Engineer: The target is a bacterial DUF1330 domain-containing protein: MEAYFIISYDIVDFETFQNYPPAVLGILQQYGGELLVSDTDAVVIEGERKMMHAIIKFPSQEMAMECFNSEEYQAVRAFRVNSTKDNTVIMAKAFNPNA

The starting nanobody, numbered sequentially along its chain, is: QLQLVESGGGLVQAGGSLRLSCTASGRAVIMGWFRQGPGKEREFVARIRWSDGDTYYADSVKGRFTISRDNAKNTLYLQMNSLKSEDTAVYYCAALGYDLASGGHLKSSWGKGTRVTVSS

Analyst: Every structure and outcome here is a computed prediction, not a laboratory measurement.

Engineer: What happens with Val29Leu, Lys107Ala and Ser108Arg in the binder?

Analyst: The modelled interface deteriorates sharply. Binder Ser108 lay against target Phe14 and hydrogen-bonded to target Gln18, while the other two residues made only glancing contact. Arginine may fit poorly there, but the variant has no reliable pose to inspect. The starting design remains the template, the best so far and the basis for further edits.

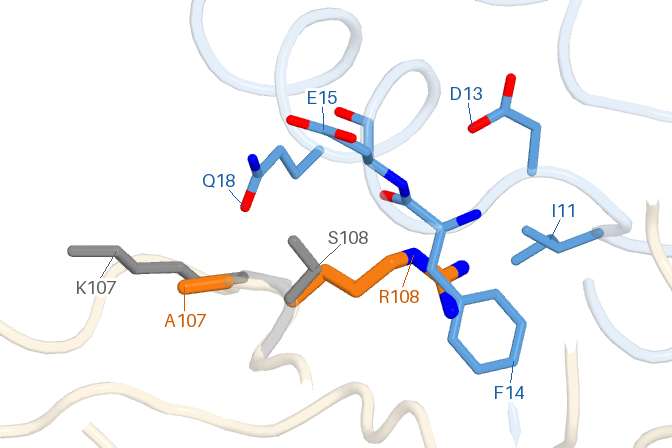
Ser108Arg and Lys107Ala are overlaid on the earlier pose near target Phe14, Glu15 and Gln18, with old side chains gray, new ones orange and target residues blue. Each close-up shows one of several predicted models, with close polar atoms joined by dashes; the description keeps to bonds found in a majority of the models.

Engineer: And Ser108Phe alone?

Analyst: It is predicted to bind far more weakly, with no dependable placement. Phenylalanine lacks serine's hydroxyl for bonding to target Gln18, and in this template the ring apparently cannot compensate.

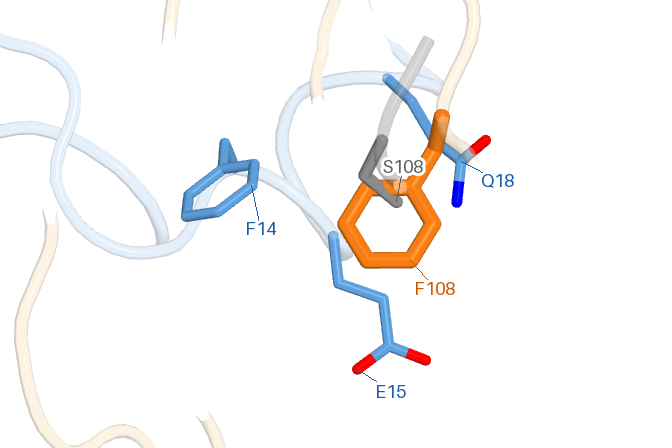
Ser108Phe is shown beside target Phe14, Glu15 and Gln18.

Engineer: What about Ile30Tyr, Arg47Tyr and Tyr98Thr?

Analyst: That variant underperforms in silico. Binder Tyr30 gains a hydrogen bond to the backbone of target Thr40, but position 47 loses its salt bridge to target Asp10, and position 98 its bond to Thr40. Binder Arg49 also lets go of that backbone. The polar losses may outweigh the gains.

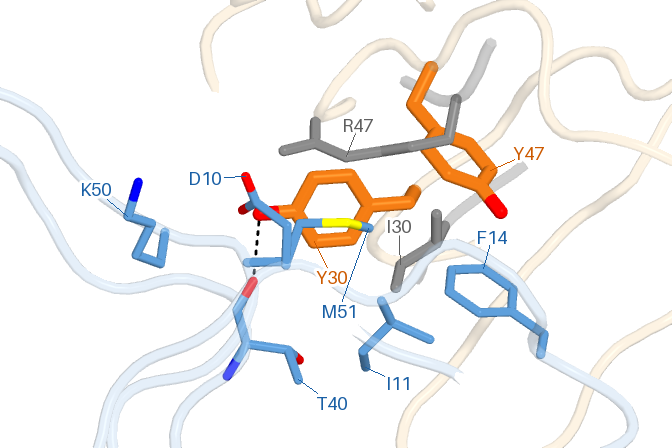
Arg47Tyr and Ile30Tyr appear with target Asp10, Phe14, Thr40 and Met51.

Engineer: How do Tyr98Leu, Ser102Thr and Lys107Arg fare?

Analyst: Predicted binding is weaker. Leucine cannot reproduce the tyrosine's hydrogen bond to target Thr40, and binder Tyr56 loses touch with target Asp10. The other edited positions hardly engage the target before or after, making Tyr98Leu the likeliest cause, though it is not isolated.

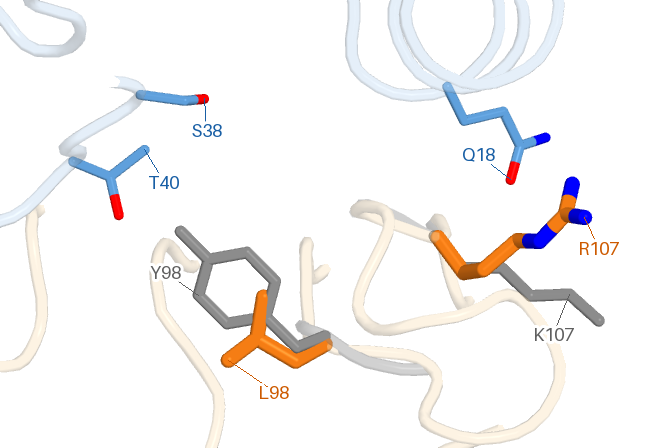
Tyr98Leu and Lys107Arg are drawn with target Gln18, Ser38 and Thr40.

Engineer: What do Ile30Leu, Gly32Leu and Leu106Tyr do?

Analyst: The modelled interface deteriorates badly, leaving no credible pose. Binder Ile30 rested on target Phe14 and Met51, while binder Gly32 grazed Phe14 and binder Leu106 made only light contact. Replacing glycine could crowd that ring, but any of the edits might contribute.

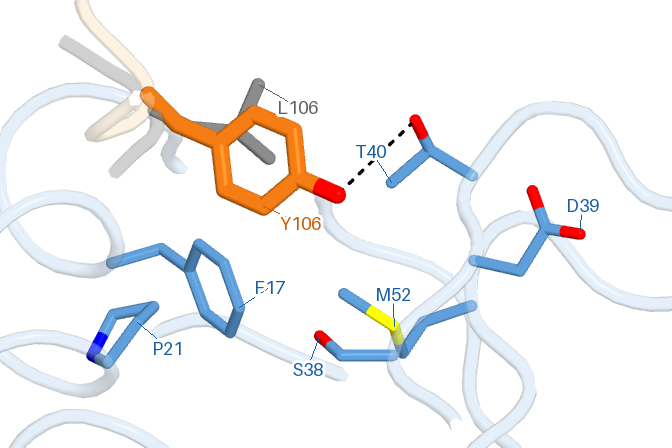
Leu106Tyr is shown among target Phe17, Pro21, Thr40 and Met52.

Engineer: And Val29Phe, Arg49Thr and Ser108Arg?

Analyst: This variant is predicted to bind much more weakly and cannot be placed with confidence. Binder Arg49 formed a salt bridge with target Asp41 and bonded to the backbone of target Thr40. Short, neutral threonine is unlikely to do both jobs, and binder Ser108's hydroxyl disappears too.

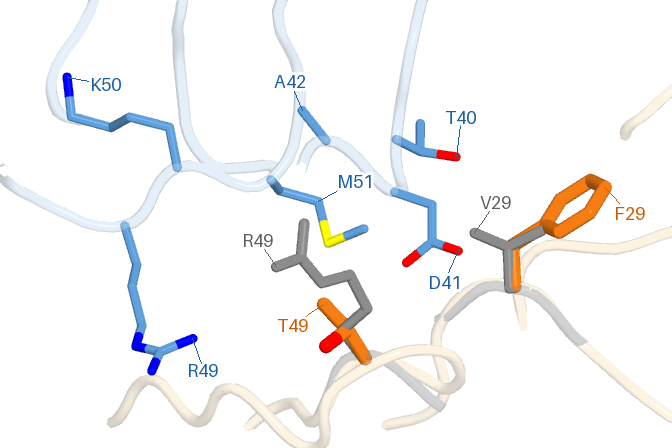
Arg49Thr and Val29Phe are overlaid on the earlier pose near target Thr40, Asp41 and Met51.

Engineer: What about Asp52Tyr by itself?

Analyst: It is predicted to bind more tightly and becomes the template. The aspartate formed a salt bridge with the target's Arg49. Tyrosine instead lies against that arginine and target Asp41, and hydrogen-bonds to the latter's backbone. The broader contact, perhaps helped by removing a negative charge near Asp41, seems worth more than the ion pair.

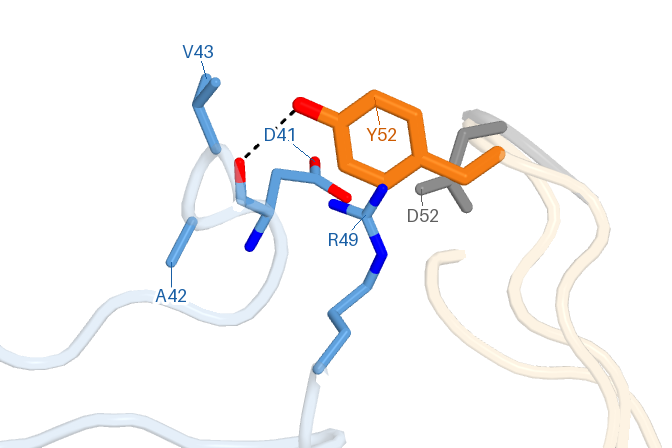
Asp52Tyr appears beside target Asp41, Ala42, Val43 and Arg49.

Engineer: From there, how do Arg49Leu, Tyr52Phe and Ser108Glu do?

Analyst: They underperform severely in silico, with no trustworthy pose. In the template, binder Arg49 bonds to the backbone of target Thr40 and Lys50, which leucine's side chain cannot do. The hydroxyls at binder positions 52 and 108 also go, so several polar anchors probably fail together.

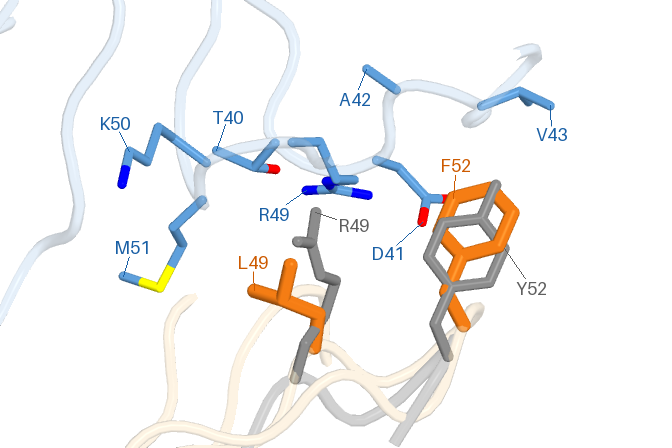
Arg49Leu and Tyr52Phe are drawn with target Thr40, Asp41, Arg49 and Lys50.

Engineer: And Arg49Tyr, Tyr52Asp and Leu96Glu?

Analyst: Predicted binding is far weaker, and the arrangement is uncertain. Besides replacing binder Arg49 and undoing the gain at 52, this puts a charge where binder Leu96 touched target Ile11 and Phe14. Burying a carboxylate against such nonpolar residues is likely to be costly.

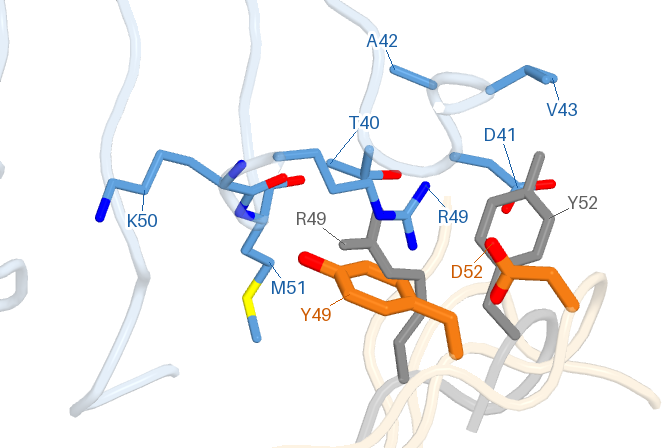
Arg49Tyr and Tyr52Asp are shown near target Thr40, Asp41, Arg49 and Met51.

Engineer: What comes of Tyr52Met, Tyr98Arg and His105Phe?

Analyst: The modelled interface improves, and all three edits enter the template. Binder Met52 still touches target Asp41 but loses the backbone bond. Binder Arg98 keeps a hydrogen bond to target Thr40, and binder Phe105 covers target Pro21 and Pro22 as histidine did. A less polar ring may suit those prolines, but the contacts do not clearly explain the gain.

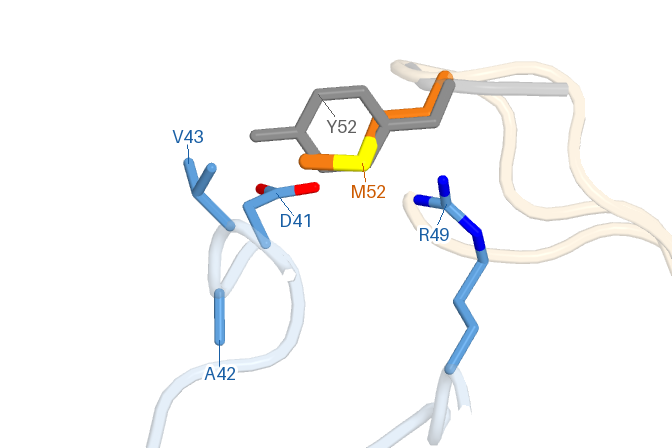
Tyr52Met appears with target Asp41, Ala42, Val43 and Arg49.

Engineer: How about Arg49Leu, Met52Lys and Leu106Thr?

Analyst: The variant underperforms by a wide margin in silico and finds no convincing pose. It removes the arginine that bonded to the backbone of target Thr40 and Lys50. Binder Lys52 might also be repelled by target Arg49, while binder Leu106 had little contact to lose.

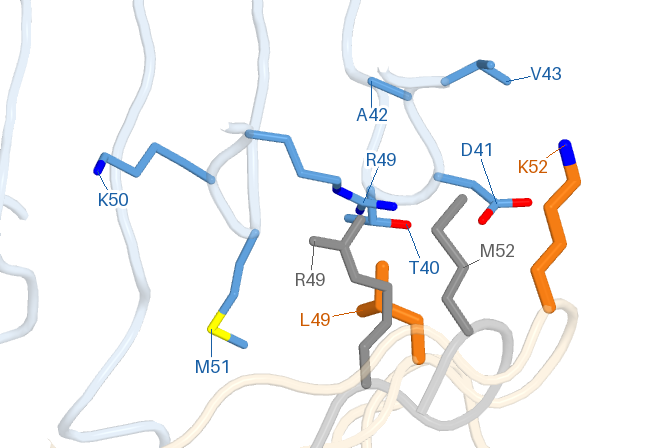
Arg49Leu and Met52Lys are drawn beside target Thr40, Asp41, Arg49 and Lys50.

Engineer: And Met52Tyr, Leu106Phe and Ser108Phe?

Analyst: This variant outperforms the template in silico and replaces it. Binder Tyr52 regains its bond to the backbone of target Asp41. Where leucine only brushed the surface, binder Phe106 nestles against target Phe17, Pro21, Thr40 and Met52. Binder Phe108 trades serine's hydrogen bonds for packing across target Phe14, Glu15 and Gln18. Meanwhile, binder Arg47 exchanges its salt bridge with target Asp10 for a backbone bond to target Ile11. The added aromatic contact plausibly helps, though this comparison cannot divide the credit.

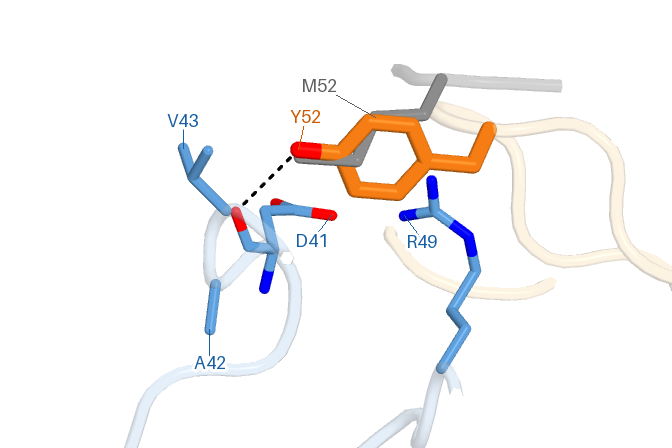
Met52Tyr is shown with target Asp41, Ala42, Val43 and Arg49.

Engineer: What does Phe108Tyr do on its own?

Analyst: It is predicted to bind far more weakly. Tyrosine touches the same target residues and even adds a backbone hydrogen bond with target Gln18, while binder Phe34 and Arg47 lose contact with target Glu15 and Val12, respectively. The hydroxyl may be hard to accommodate, but these modest shifts do not explain so large a drop.

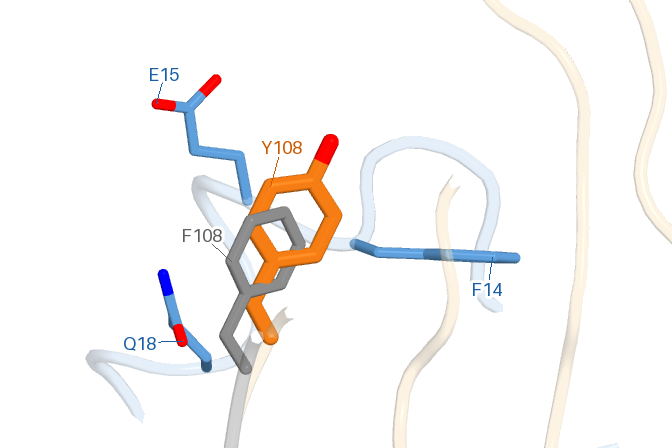
Phe108Tyr appears beside target Phe14, Glu15 and Gln18.

Engineer: What about Arg49Tyr, Tyr52Asp and Leu96Asp?

Analyst: The modelled interface deteriorates greatly, and no reliable pose emerges. The likely costs are losing the backbone bonds of binder Arg49 and Tyr52 and placing an acid where leucine met target Phe14.

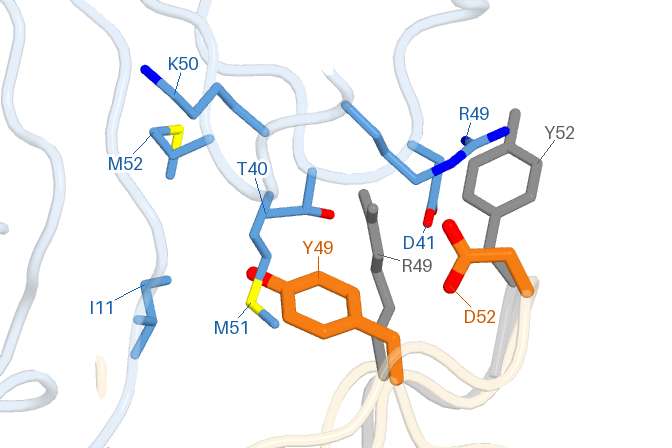
Arg49Tyr and Tyr52Asp are overlaid on the earlier pose near target Thr40, Asp41, Arg49 and Lys50.

Engineer: And Phe108Ser alone?

Analyst: It underperforms in silico. Serine recovers its hydrogen bonds to target Gln18, and binder Arg47 its salt bridge to target Asp10, but the ring's packing against target Glu15 and Gln18 is lost. Phenylalanine is thus preferred here despite harming the starting design. Its value apparently depends on the other edits, perhaps nearby binder Phe106.

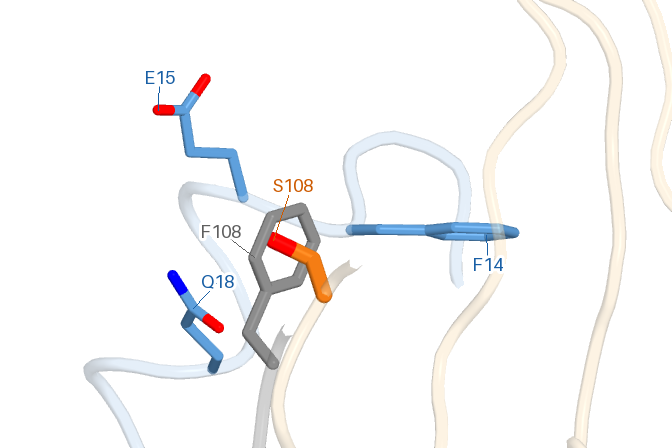
Phe108Ser is drawn with target Phe14, Glu15 and Gln18.

Engineer: How do Ser51Asp, Tyr56Lys and Phe108Met fare?

Analyst: Much weaker binding is predicted, without a settled placement. Binder Ser51 bonded to target Asp41, and binder Tyr56 lay against target Val12 and Lys85. Both replacements could bring like charges together, while methionine gives up the ring at 108.

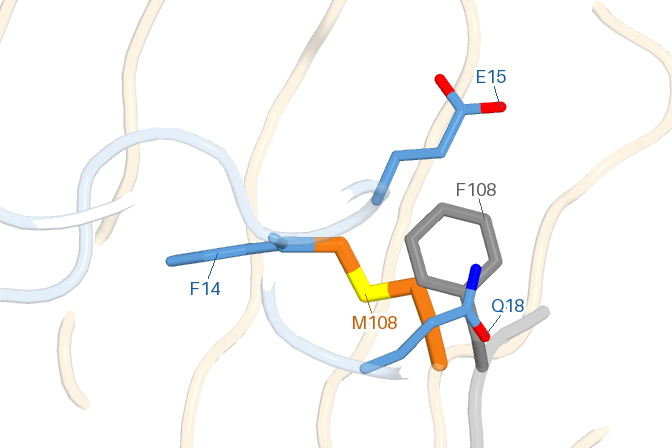
Phe108Met is shown near target Phe14, Glu15 and Gln18.

Engineer: What happens with Ile30Leu, Tyr52Met and Ala94Leu?

Analyst: The variant underperforms heavily in silico, and its pose is unresolved. Binder Ile30 and Ala94 both touch target Phe14, so altered branching or extra bulk may spoil a close fit. Methionine at 52 was tolerated earlier, making it a less likely cause.

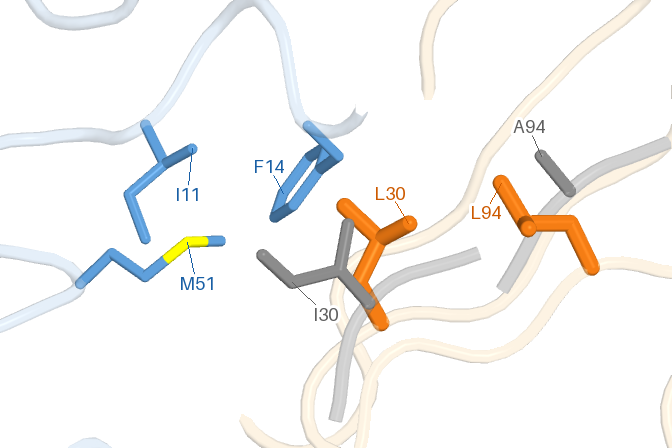
Ile30Leu and Ala94Leu appear with target Ile11, Phe14 and Met51.

Engineer: And Arg47Gly, Arg49Lys and Phe108Ile?

Analyst: The modelled interface deteriorates steeply, with no dependable pose. Glycine removes a side chain that bonded to target Ile11 and touched target Val12, Phe14 and Met51. Lysine keeps the charge at binder position 49 but lacks arginine's hydrogen-bonding geometry, and isoleucine replaces the flat ring at 108. Each could contribute.

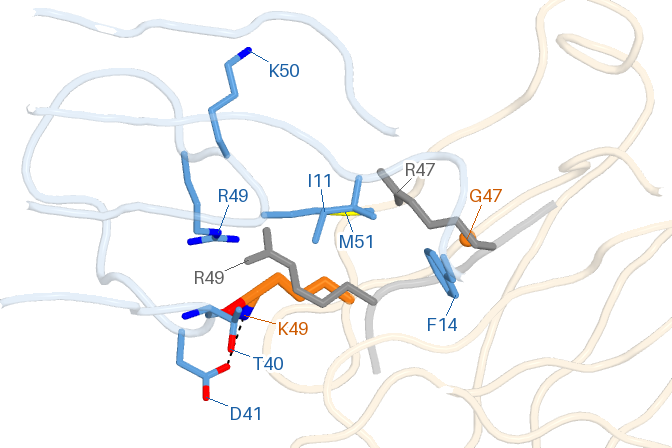
Arg49Lys and Arg47Gly are drawn with target Ile11, Phe14, Thr40, Lys50 and Met51.

Engineer: Which design is best overall?

Analyst: The template carrying Asp52Tyr, Tyr98Arg, His105Phe, Leu106Phe and Ser108Phe. It is predicted to bind far more tightly than the start, with a confidently modelled interface. Its sequence is: QLQLVESGGGLVQAGGSLRLSCTASGRAVIMGWFRQGPGKEREFVARIRWSYGDTYYADSVKGRFTISRDNAKNTLYLQMNSLKSEDTAVYYCAALGRDLASGGFFKFSWGKGTRVTVSS

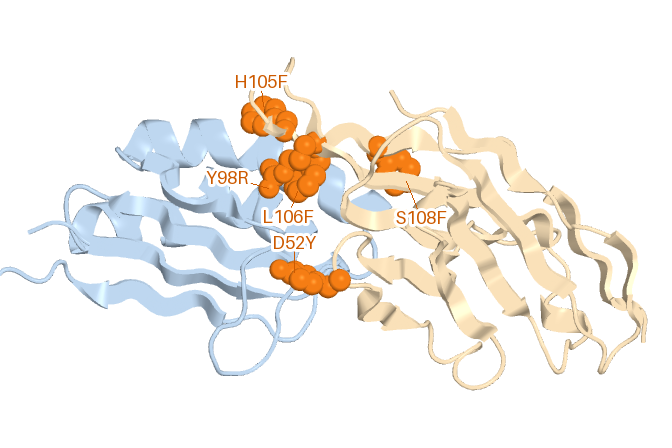
The whole complex shows the target in pale blue and the binder in pale orange, with side chains that differ from the start as orange spheres.

Engineer: What does this target want from a binder?

Analyst: The predictions favor a close, largely nonpolar fit around target Phe14, supplied by binder Ile30, Phe34, Ala94, Leu96 and Phe108. Alongside, binder Phe106 covers the patch around target Phe17 and Met52, and binder Phe105 now meets target Leu25.

They also favor long side chains that donate hydrogen bonds to the target's backbone: binder Arg47 to target Ile11, binder Arg49 to target Thr40 and Lys50, binder Tyr52 to target Asp41, and binder Arg98, now, to target Ser38. Binder Ser51 adds a bond to target Asp41, and binder Arg42 a salt bridge to target Glu15.

On the binder, they disfavor replacing Arg49, putting acids at 96, enlarging 32 or 94, and matching the target's nearby charges at 51 and 56, though all of that evidence comes from combined edits. At 108, they disfavor tyrosine and support phenylalanine only in the company of the other retained edits.